# Redesigning a nanobody against a DUF4247 protein

The target is a DUF4247 domain-containing protein from Streptosporangiaceae.

Target sequence: MRRLAVCAALLTLVACGPSHEDLVLRSLPELERVARTIGPDASGKRTIAGIEFLDVYRFRDRVYFVTGEAVEGVDPFGYVWSPERPPAHEINGGAASTFEHLRGEWYSWSDFY

Starting nanobody, numbered sequentially along the chain: QVQLQESGGGLVQAGGSLRLSCAASGSVSSIQAAGWYRQAPGKQRELVAHSLSPRFANYADSVKGRFTISRDNAKNTVYLQMNSLKPEDTAVYYCNADIYSSSSGYYAYWGQGTQVTVSS

Here is the predicted structure of the unmutated complex.
Amino acid sequence: MRRLAVCAALLTLVACGPSHEDLVLRSLPELERVARTIGPDASGKRTIAGIEFLDVYRFRDRVYFVTGEAVEGVDPFGYVWSPERPPAHEINGGAASTFEHLRGEWYSWSDFY
Amino acid sequence: QVQLQESGGGLVQAGGSLRLSCAASGSVSSIQAAGWYRQAPGKQRELVAHSLSPRFANYADSVKGRFTISRDNAKNTVYLQMNSLKPEDTAVYYCNADIYSSSSGYYAYWGQGTQVTVSS
């Protein structure tokens, strides 16, 4: 059973609804359907299941769903669909890509330098 | 077979700008990732910029805000725009690209390098 934030009247200022990660986790089937359509040259902003992504793009067998960035166009983070194998923690190209498993073939991801 | 060729290096005064190009030729279906590295004499090669997406990149702290990686997938070319150059940017700059080819699959390739010299 999934825990959802309970809306309280003015008595609490706790967020009344699922966290951003909870929304992503609820939407994984739809995100996966979109991910399967992303070819090696596709990229761009997308809204999927009511979630805004700054970019959705493929790298090899992985599809990245960018939700944020440190500064415009730099050090992005978000989620990755990696259906063939778990993504490795990489220092490829000087960025330290880190991944944390969420569910099934999905990972949270960040590129920090 | 794929080959990467850098161009656009040269001598420039401090504060100046250069744009490096890296053209991929041969059996190129798509550029999957691209990066620029540099090596000064007697030093280890270091990352300058890396991009897995045309829209997003990562930069070494020493070049953030001054350098911009980009690419034109229609031309199979990767660029490095270098602004506000400093003598410390003097190095040979190498292009690296992860290329998909229908005949070879995924491989990473290196260019031969182009010299950038920034005089004070």
């Amino acid at each position: 059973m999934r825990r959802l934030a309970v809306c309280a009247a003015l008595l609490t200022l706790v967020a009344c609804g699922p966290s951003h990660e909870d929304l992503v986790l609820r939407s994984l089937p739809e995100l996966e359907r979109v991910a399967r359509t992303i070819g090696p040259d596709a990229s761009g902003k997308r809204t999927i299941a009511g979630i805004e992504f700054l970019d959705v793009y493929r790298f090899r067998d992985r599809v990245y769903f960018v939700t944020g960035e440190a500064v415009e166009g730099v050090d992005p983070f978000g989620y990755v669909w990696s259906p063939e194998r778990p993504p490795a923690h990489e220092i490829n190209g000087g960025a330290a890509s880190t991944f944390e498993h969420l569910r099934g073939e999905w990972y949270s991801w960040s590129d920090f330098y | 077979q794929v080959q990467l060729q850098e161009s656009g290096g040269g001598l420039v005064q401090a504060g100046g700008s250069l744009r490096l190009s890296c053209a991929a030729s041969g059996s190129v279906s798509s550029i999957q990732a691209a990066g620029w590295y540099r090596q000064a004499p007697g030093k280890q090669r270091e990352l300058v910029a890396h991009s897995l997406s045309p829209r997003f990149a990562n930069y070494a702290d020493s070049v953030k805000g001054r350098f911009t990686i980009s690419r034109d997938n229609a031309k199979n070319t990767v660029y490095l725009q270098m602004n506000s150059l400093k003598p410390e940017d003097t190095a040979v700059y190498y292009c690296n690209a992860d290329i998909y080819s229908s005949s070879s699959g995924y491989y990473a390739y290196w260019g031969q390098g182009t010299q950038v010299t920034v005089s004070s």

Every structure here comes from a model, and every effect on binding is computed from those structures rather than measured.

1. What happens when the nanobody takes three changes together: serine 30 to glycine, leucine 52 to tyrosine and asparagine 58 to alanine? Prediction: the candidate ranks worse than the starting design, our first incumbent. Originally, Ser30 grazes target Pro40 and Asp41, Leu52 rests against target Tyr57, Phe59 and Tyr64, and Asn58 hydrogen-bonds to target Asp75. Alanine cannot make that side-chain bond, but the candidate has no reliable placement and no single change can be blamed.

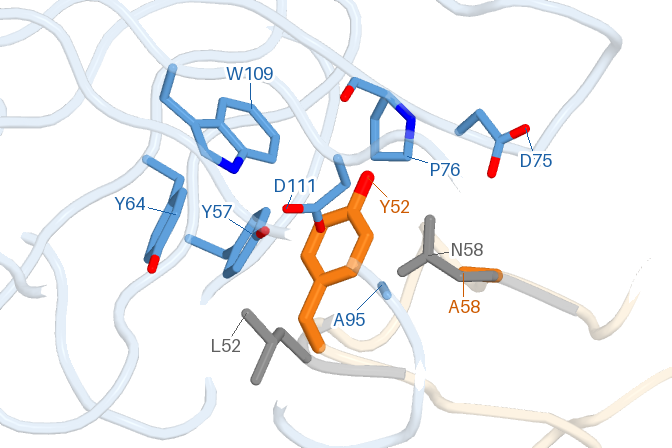
Leucine 52 to tyrosine and asparagine 58 to alanine, overlaid on the incumbent's pose near target Tyr57, Tyr64 and Asp75, with old side chains gray, new ones orange and target residues blue. These views use one predicted model apiece and draw its polar contacts as dashes; some don't hold up in repeat predictions, and the text doesn't count them.

2. How about glutamine 32 to glycine, arginine 55 to isoleucine and asparagine 58 to methionine? Prediction: the calculation disfavors the trio. The incumbent's Gln32 touches target Phe59, Arg55 lies against target Asp55, and Asn58 bonds to target Asp75. Losing these polar side chains may suit the acidic surface poorly, though the new binding geometry is too uncertain to tell.

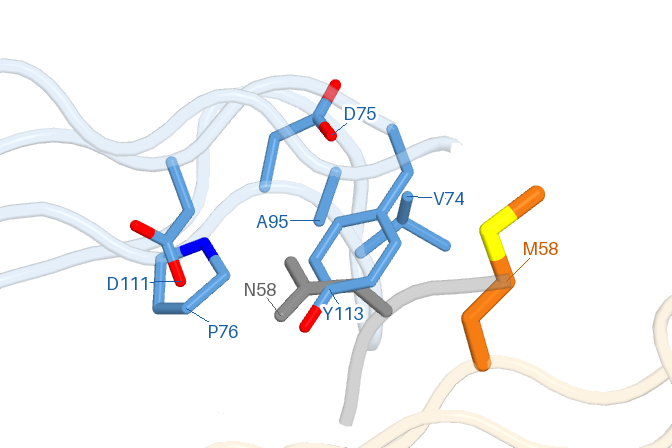
Asparagine 58 to methionine, with target Val74, Asp75 and Asp111.

3. What does aspartate 98 to glutamate do in CDR3, the third binding loop? Prediction: it is deleterious. Asp98 sits against target Phe59 and forms a salt bridge with target Arg60. Glutamate keeps the charge but adds a carbon, so reach may matter here. The model cannot place this candidate dependably.

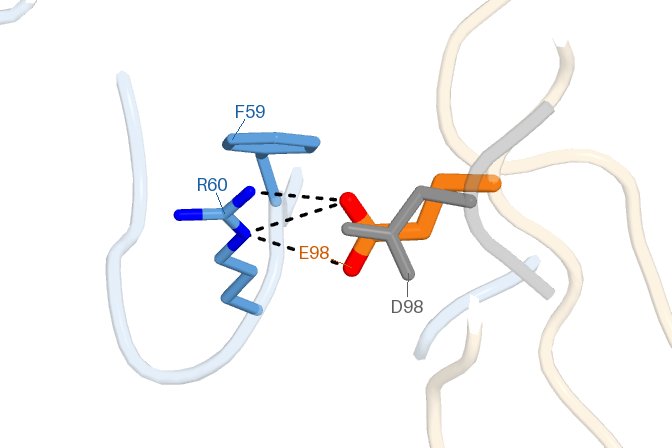
Aspartate 98 to glutamate, beside target Phe59 and Arg60.

4. How does leucine 52 to tyrosine fare alone? Prediction: it ranks worse. This CDR2 leucine nestles among target Tyr57, Phe59 and Tyr64. A larger, stiffer ring might be hard to accommodate with the current neighbors, but no trustworthy complex emerges to check.

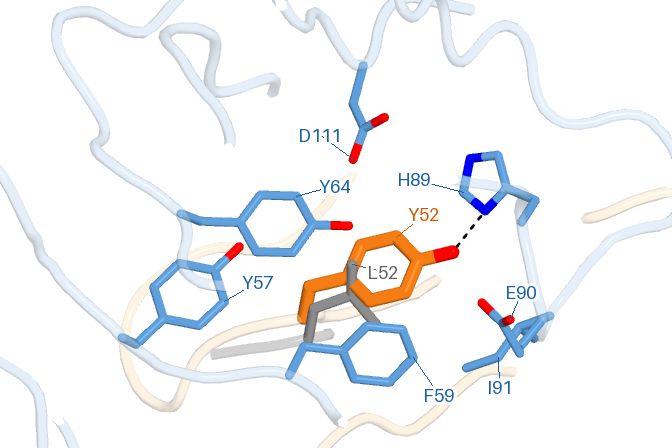
Leucine 52 to tyrosine, among target Tyr57, Phe59 and Tyr64.

5. What is the effect of alanine 57 to lysine in CDR2? Prediction: the change is disfavored. Ala57 hydrogen-bonds through its backbone to the backbones of target Gly73 and Asp75. Lysine could in principle keep those bonds, so the old contacts do not explain the result, and the new ones are unresolved.

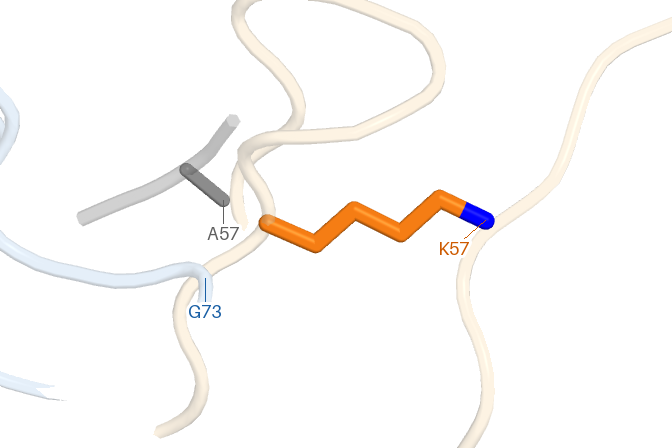
Alanine 57 to lysine, next to target Gly73.

6. And aspartate 98 to tyrosine? Prediction: this candidate ranks below the incumbent. A ring could lie against target Phe59, but a neutral tyrosine gives up the salt bridge to target Arg60. That is a plausible cost, although the docking is unsettled.

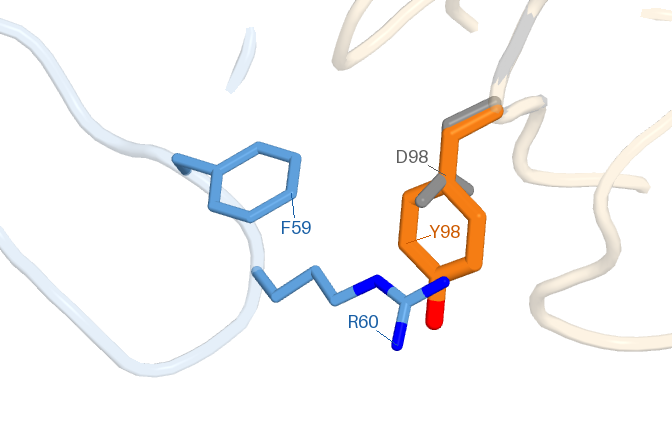
Aspartate 98 to tyrosine, overlaid on the incumbent's pose by target Phe59 and Arg60.

7. What comes of phenylalanine 56 to tyrosine in CDR2? Prediction: a deleterious effect. Phe56 fits against target Leu54, Asp55, Val66, Glu69, Gly73 and Pro76. The added hydroxyl may lack room or a bonding partner in this partly greasy patch, but the candidate's position is too doubtful to say.

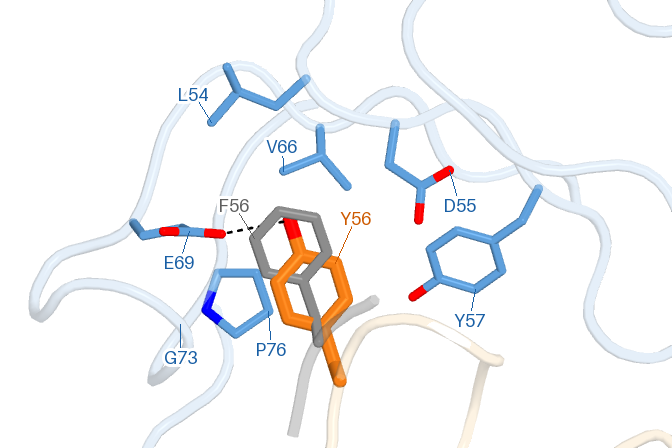
Phenylalanine 56 to tyrosine, with target Leu54, Val66, Glu69 and Pro76.

8. Suppose CDR2 takes histidine 50 to leucine, phenylalanine 56 to asparagine and alanine 57 to threonine? Prediction: the combination ranks worse. His50 has no consistent target partner, while Phe56 supplies broad packing and Ala57 supplies backbone bonds. A small polar residue at 56 may forfeit that packing, though the changes are not separated and the model settles on no clear arrangement.

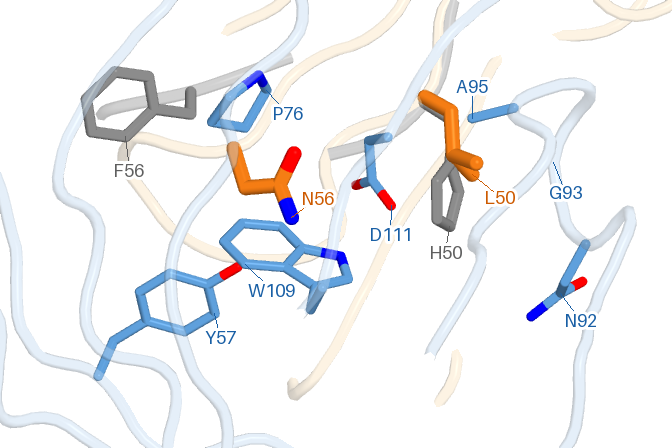
Phenylalanine 56 to asparagine and histidine 50 to leucine, overlaid on the incumbent's pose near target Tyr57, Pro76 and Gly93.

9. Where does aspartate 98 to asparagine land? Prediction: the calculation disfavors it. Asparagine has nearly aspartate's shape without its charge. Although the new contacts are uncertain, this suggests that the attraction to target Arg60 matters.

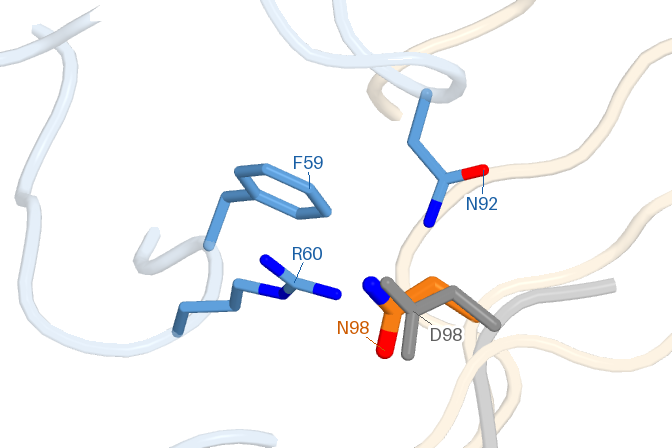
Aspartate 98 to asparagine, with target Phe59, Arg60 and Asn92.

10. What about tyrosine 106 to leucine in CDR3? Prediction: it ranks worse. Tyr106 leans on target Arg60, and aromatic rings often pair well with arginine's flat, charged tip. Leucine lacks such a face, a possible explanation that the poorly defined complex cannot confirm.

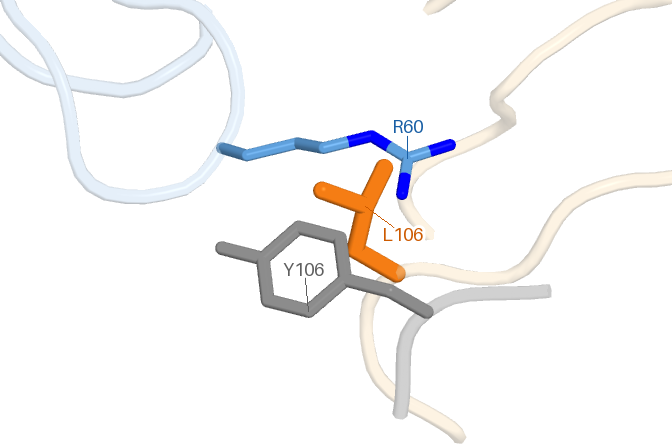
Tyrosine 106 to leucine, beside target Arg60.

11. How does alanine 33 to arginine play out in CDR1? Prediction: it is beneficial, and the candidate becomes the incumbent. Ala33 only touches target Phe59. Arg33 keeps that contact and adds a hydrogen bond to target Tyr64 and a salt bridge with target Glu90, so its length and polar tip probably account for the gain. Meanwhile, nanobody Leu52 trades target Tyr57 and Phe59 for Pro76 and Asp111, and nanobody Asn58 loosens from target Asp111.

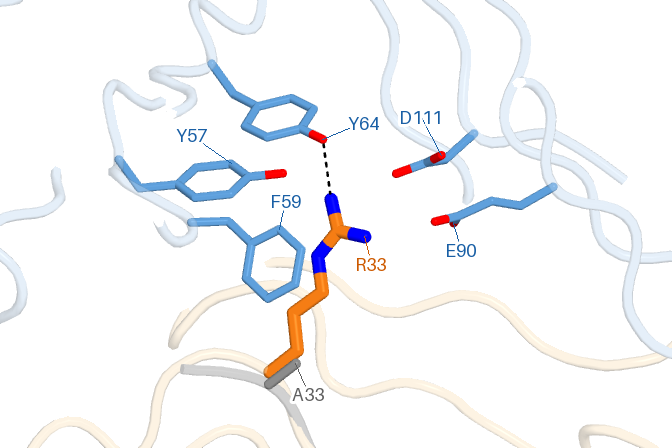
Alanine 33 to arginine, with target Phe59, Tyr64 and Glu90.

12. With Arg33 in place, what does aspartate 98 to glutamate do? Prediction: the candidate ranks worse than the new incumbent. Glu98 retains both the contact with target Phe59 and the salt bridge to target Arg60, and also presses against that arginine. These contacts offer no clear reason for the drop.

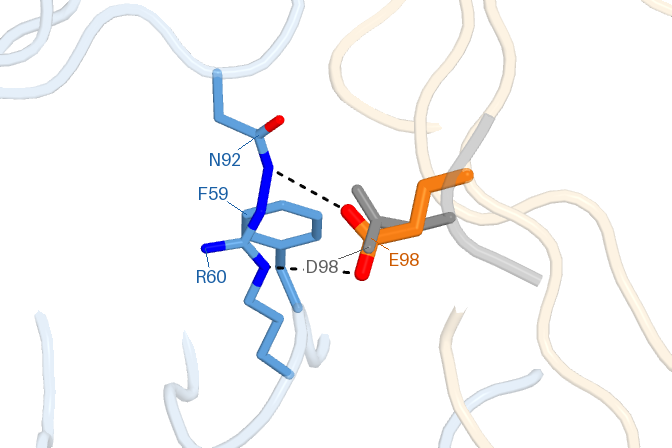
Aspartate 98 to glutamate, near target Phe59, Arg60 and Asn92.

13. What follows from leucine 52 to glycine, asparagine 58 to glutamate and tyrosine 106 to histidine? Prediction: the set is strongly deleterious. In the incumbent, Leu52 meets target Pro76 and Asp111, Asn58 only brushes the area around target Asp75 and Asp111, and Tyr106 contacts target Pro40 and Arg60. Glycine removes packing, glutamate brings negative charge near acids, and histidine shrinks the ring. Any of these could contribute, and no credible placement is found.

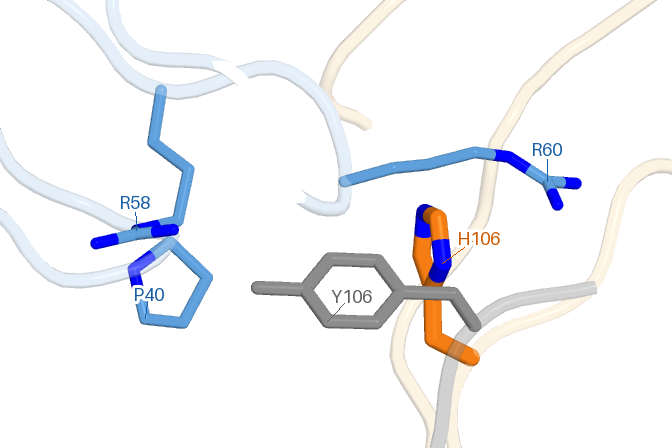
Tyrosine 106 to histidine, overlaid on the incumbent's pose by target Pro40 and Arg60.

14. What if CDR2 takes leucine 52 to tyrosine, phenylalanine 56 to methionine and asparagine 58 to tyrosine? Prediction: the candidate ranks far better and takes over as incumbent, keeping Arg33. The nanobody shifts on the target. Tyr52 holds on to target Pro76 and exchanges Asp111 for Tyr57. Met56 touches only target Asp55, giving up phenylalanine's broad patch, while Tyr58 turns a glancing contact into packing against target Val74 and Tyr113. In CDR1, Arg33 now hydrogen-bonds to target Tyr57 and Asn92 instead of Tyr64, Gln32 moves its bond from the backbone of target Pro40 to that of Arg60, and Ser30 releases target Asp41. The new rings plausibly suit these hydrophobic and aromatic partners, but the credit belongs to the set. Tyr52 alone was disfavored in the starting design, so its value seems to depend on context.

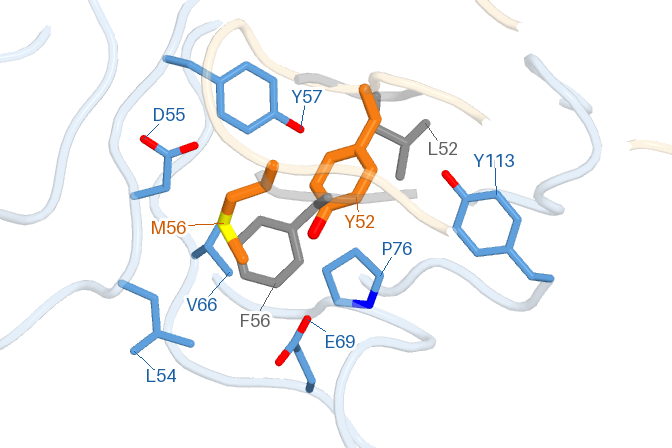
Phenylalanine 56 to methionine and leucine 52 to tyrosine, with target Asp55, Tyr57 and Pro76.

15. In this shifted pose, how does aspartate 98 to glutamate compare? Prediction: it is about neutral, and the incumbent stays. Glu98 preserves the contact with target Phe59 and the salt bridge to target Arg60 but lacks aspartate's hydrogen bond to target Asn92. This arrangement appears to tolerate the longer acid without gaining from it.

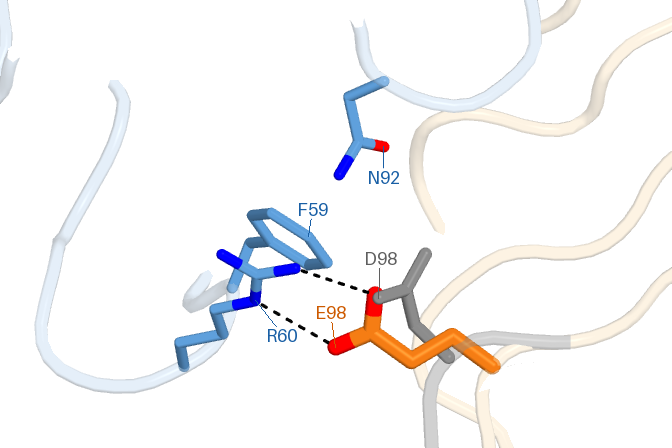
Aspartate 98 to glutamate, alongside target Phe59, Arg60 and Asn92.

16. What does arginine 33 to asparagine do? Prediction: the calculation strongly disfavors it. Arg33 lies along target Phe59 and bonds to target Tyr57 and Asn92. Asparagine is polar but uncharged and much shorter, so, like the original alanine, it probably cannot span those partners. Its own contacts remain undetermined.

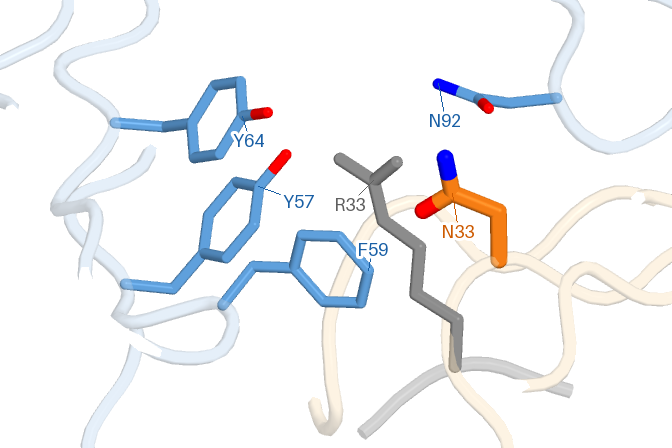
Arginine 33 to asparagine, with target Tyr57, Phe59 and Asn92.

The best design is candidate 14, carrying Arg33, Tyr52, Met56 and Tyr58. It ranks far better than the start, with moderate confidence in its predicted interface.

Final sequence: QVQLQESGGGLVQAGGSLRLSCAASGSVSSIQRAGWYRQAPGKQRELVAHSYSPRMAYYADSVKGRFTISRDNAKNTVYLQMNSLKPEDTAVYYCNADIYSSSSGYYAYWGQGTQVTVSS

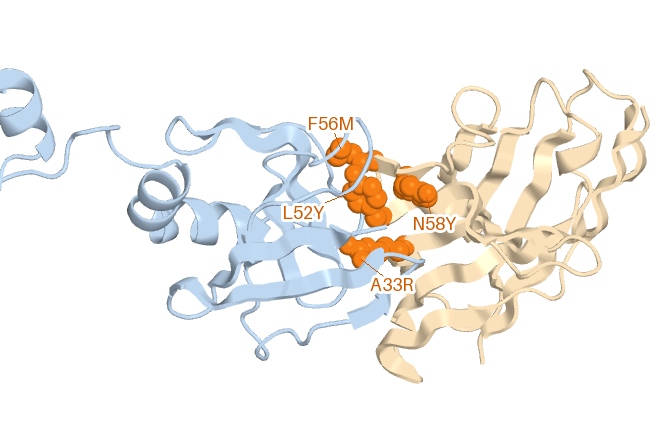
The final complex, with the target pale blue, the nanobody pale orange and side chains that differ from the start as orange spheres.

So what does this target want from a binder? The predictions favor a long, positively charged hydrogen-bond donor at nanobody position 33, where arginine lies on target Phe59 and reaches Tyr57 and Asn92. Around target Arg60, they favor an acid at 98, with aspartate the safer choice, and tyrosine at 106.

In CDR2, they favor Tyr52, Met56 and Tyr58 as a group, covering target Tyr57, Pro76, Asp55, Val74 and Tyr113. Supporting modelled contacts, not tested individually, include hydrogen bonds from nanobody Gln32 to the backbone of target Arg60, His50 to target Tyr113, Ser53 to target Asp55, and framework Asn73 to target Asp41.

The calculations argue against a short side chain at 33 and, at least in the starting design, against a neutral residue at 98, leucine at 106, lysine at 57, or a lone tyrosine substitution at 52 or 56.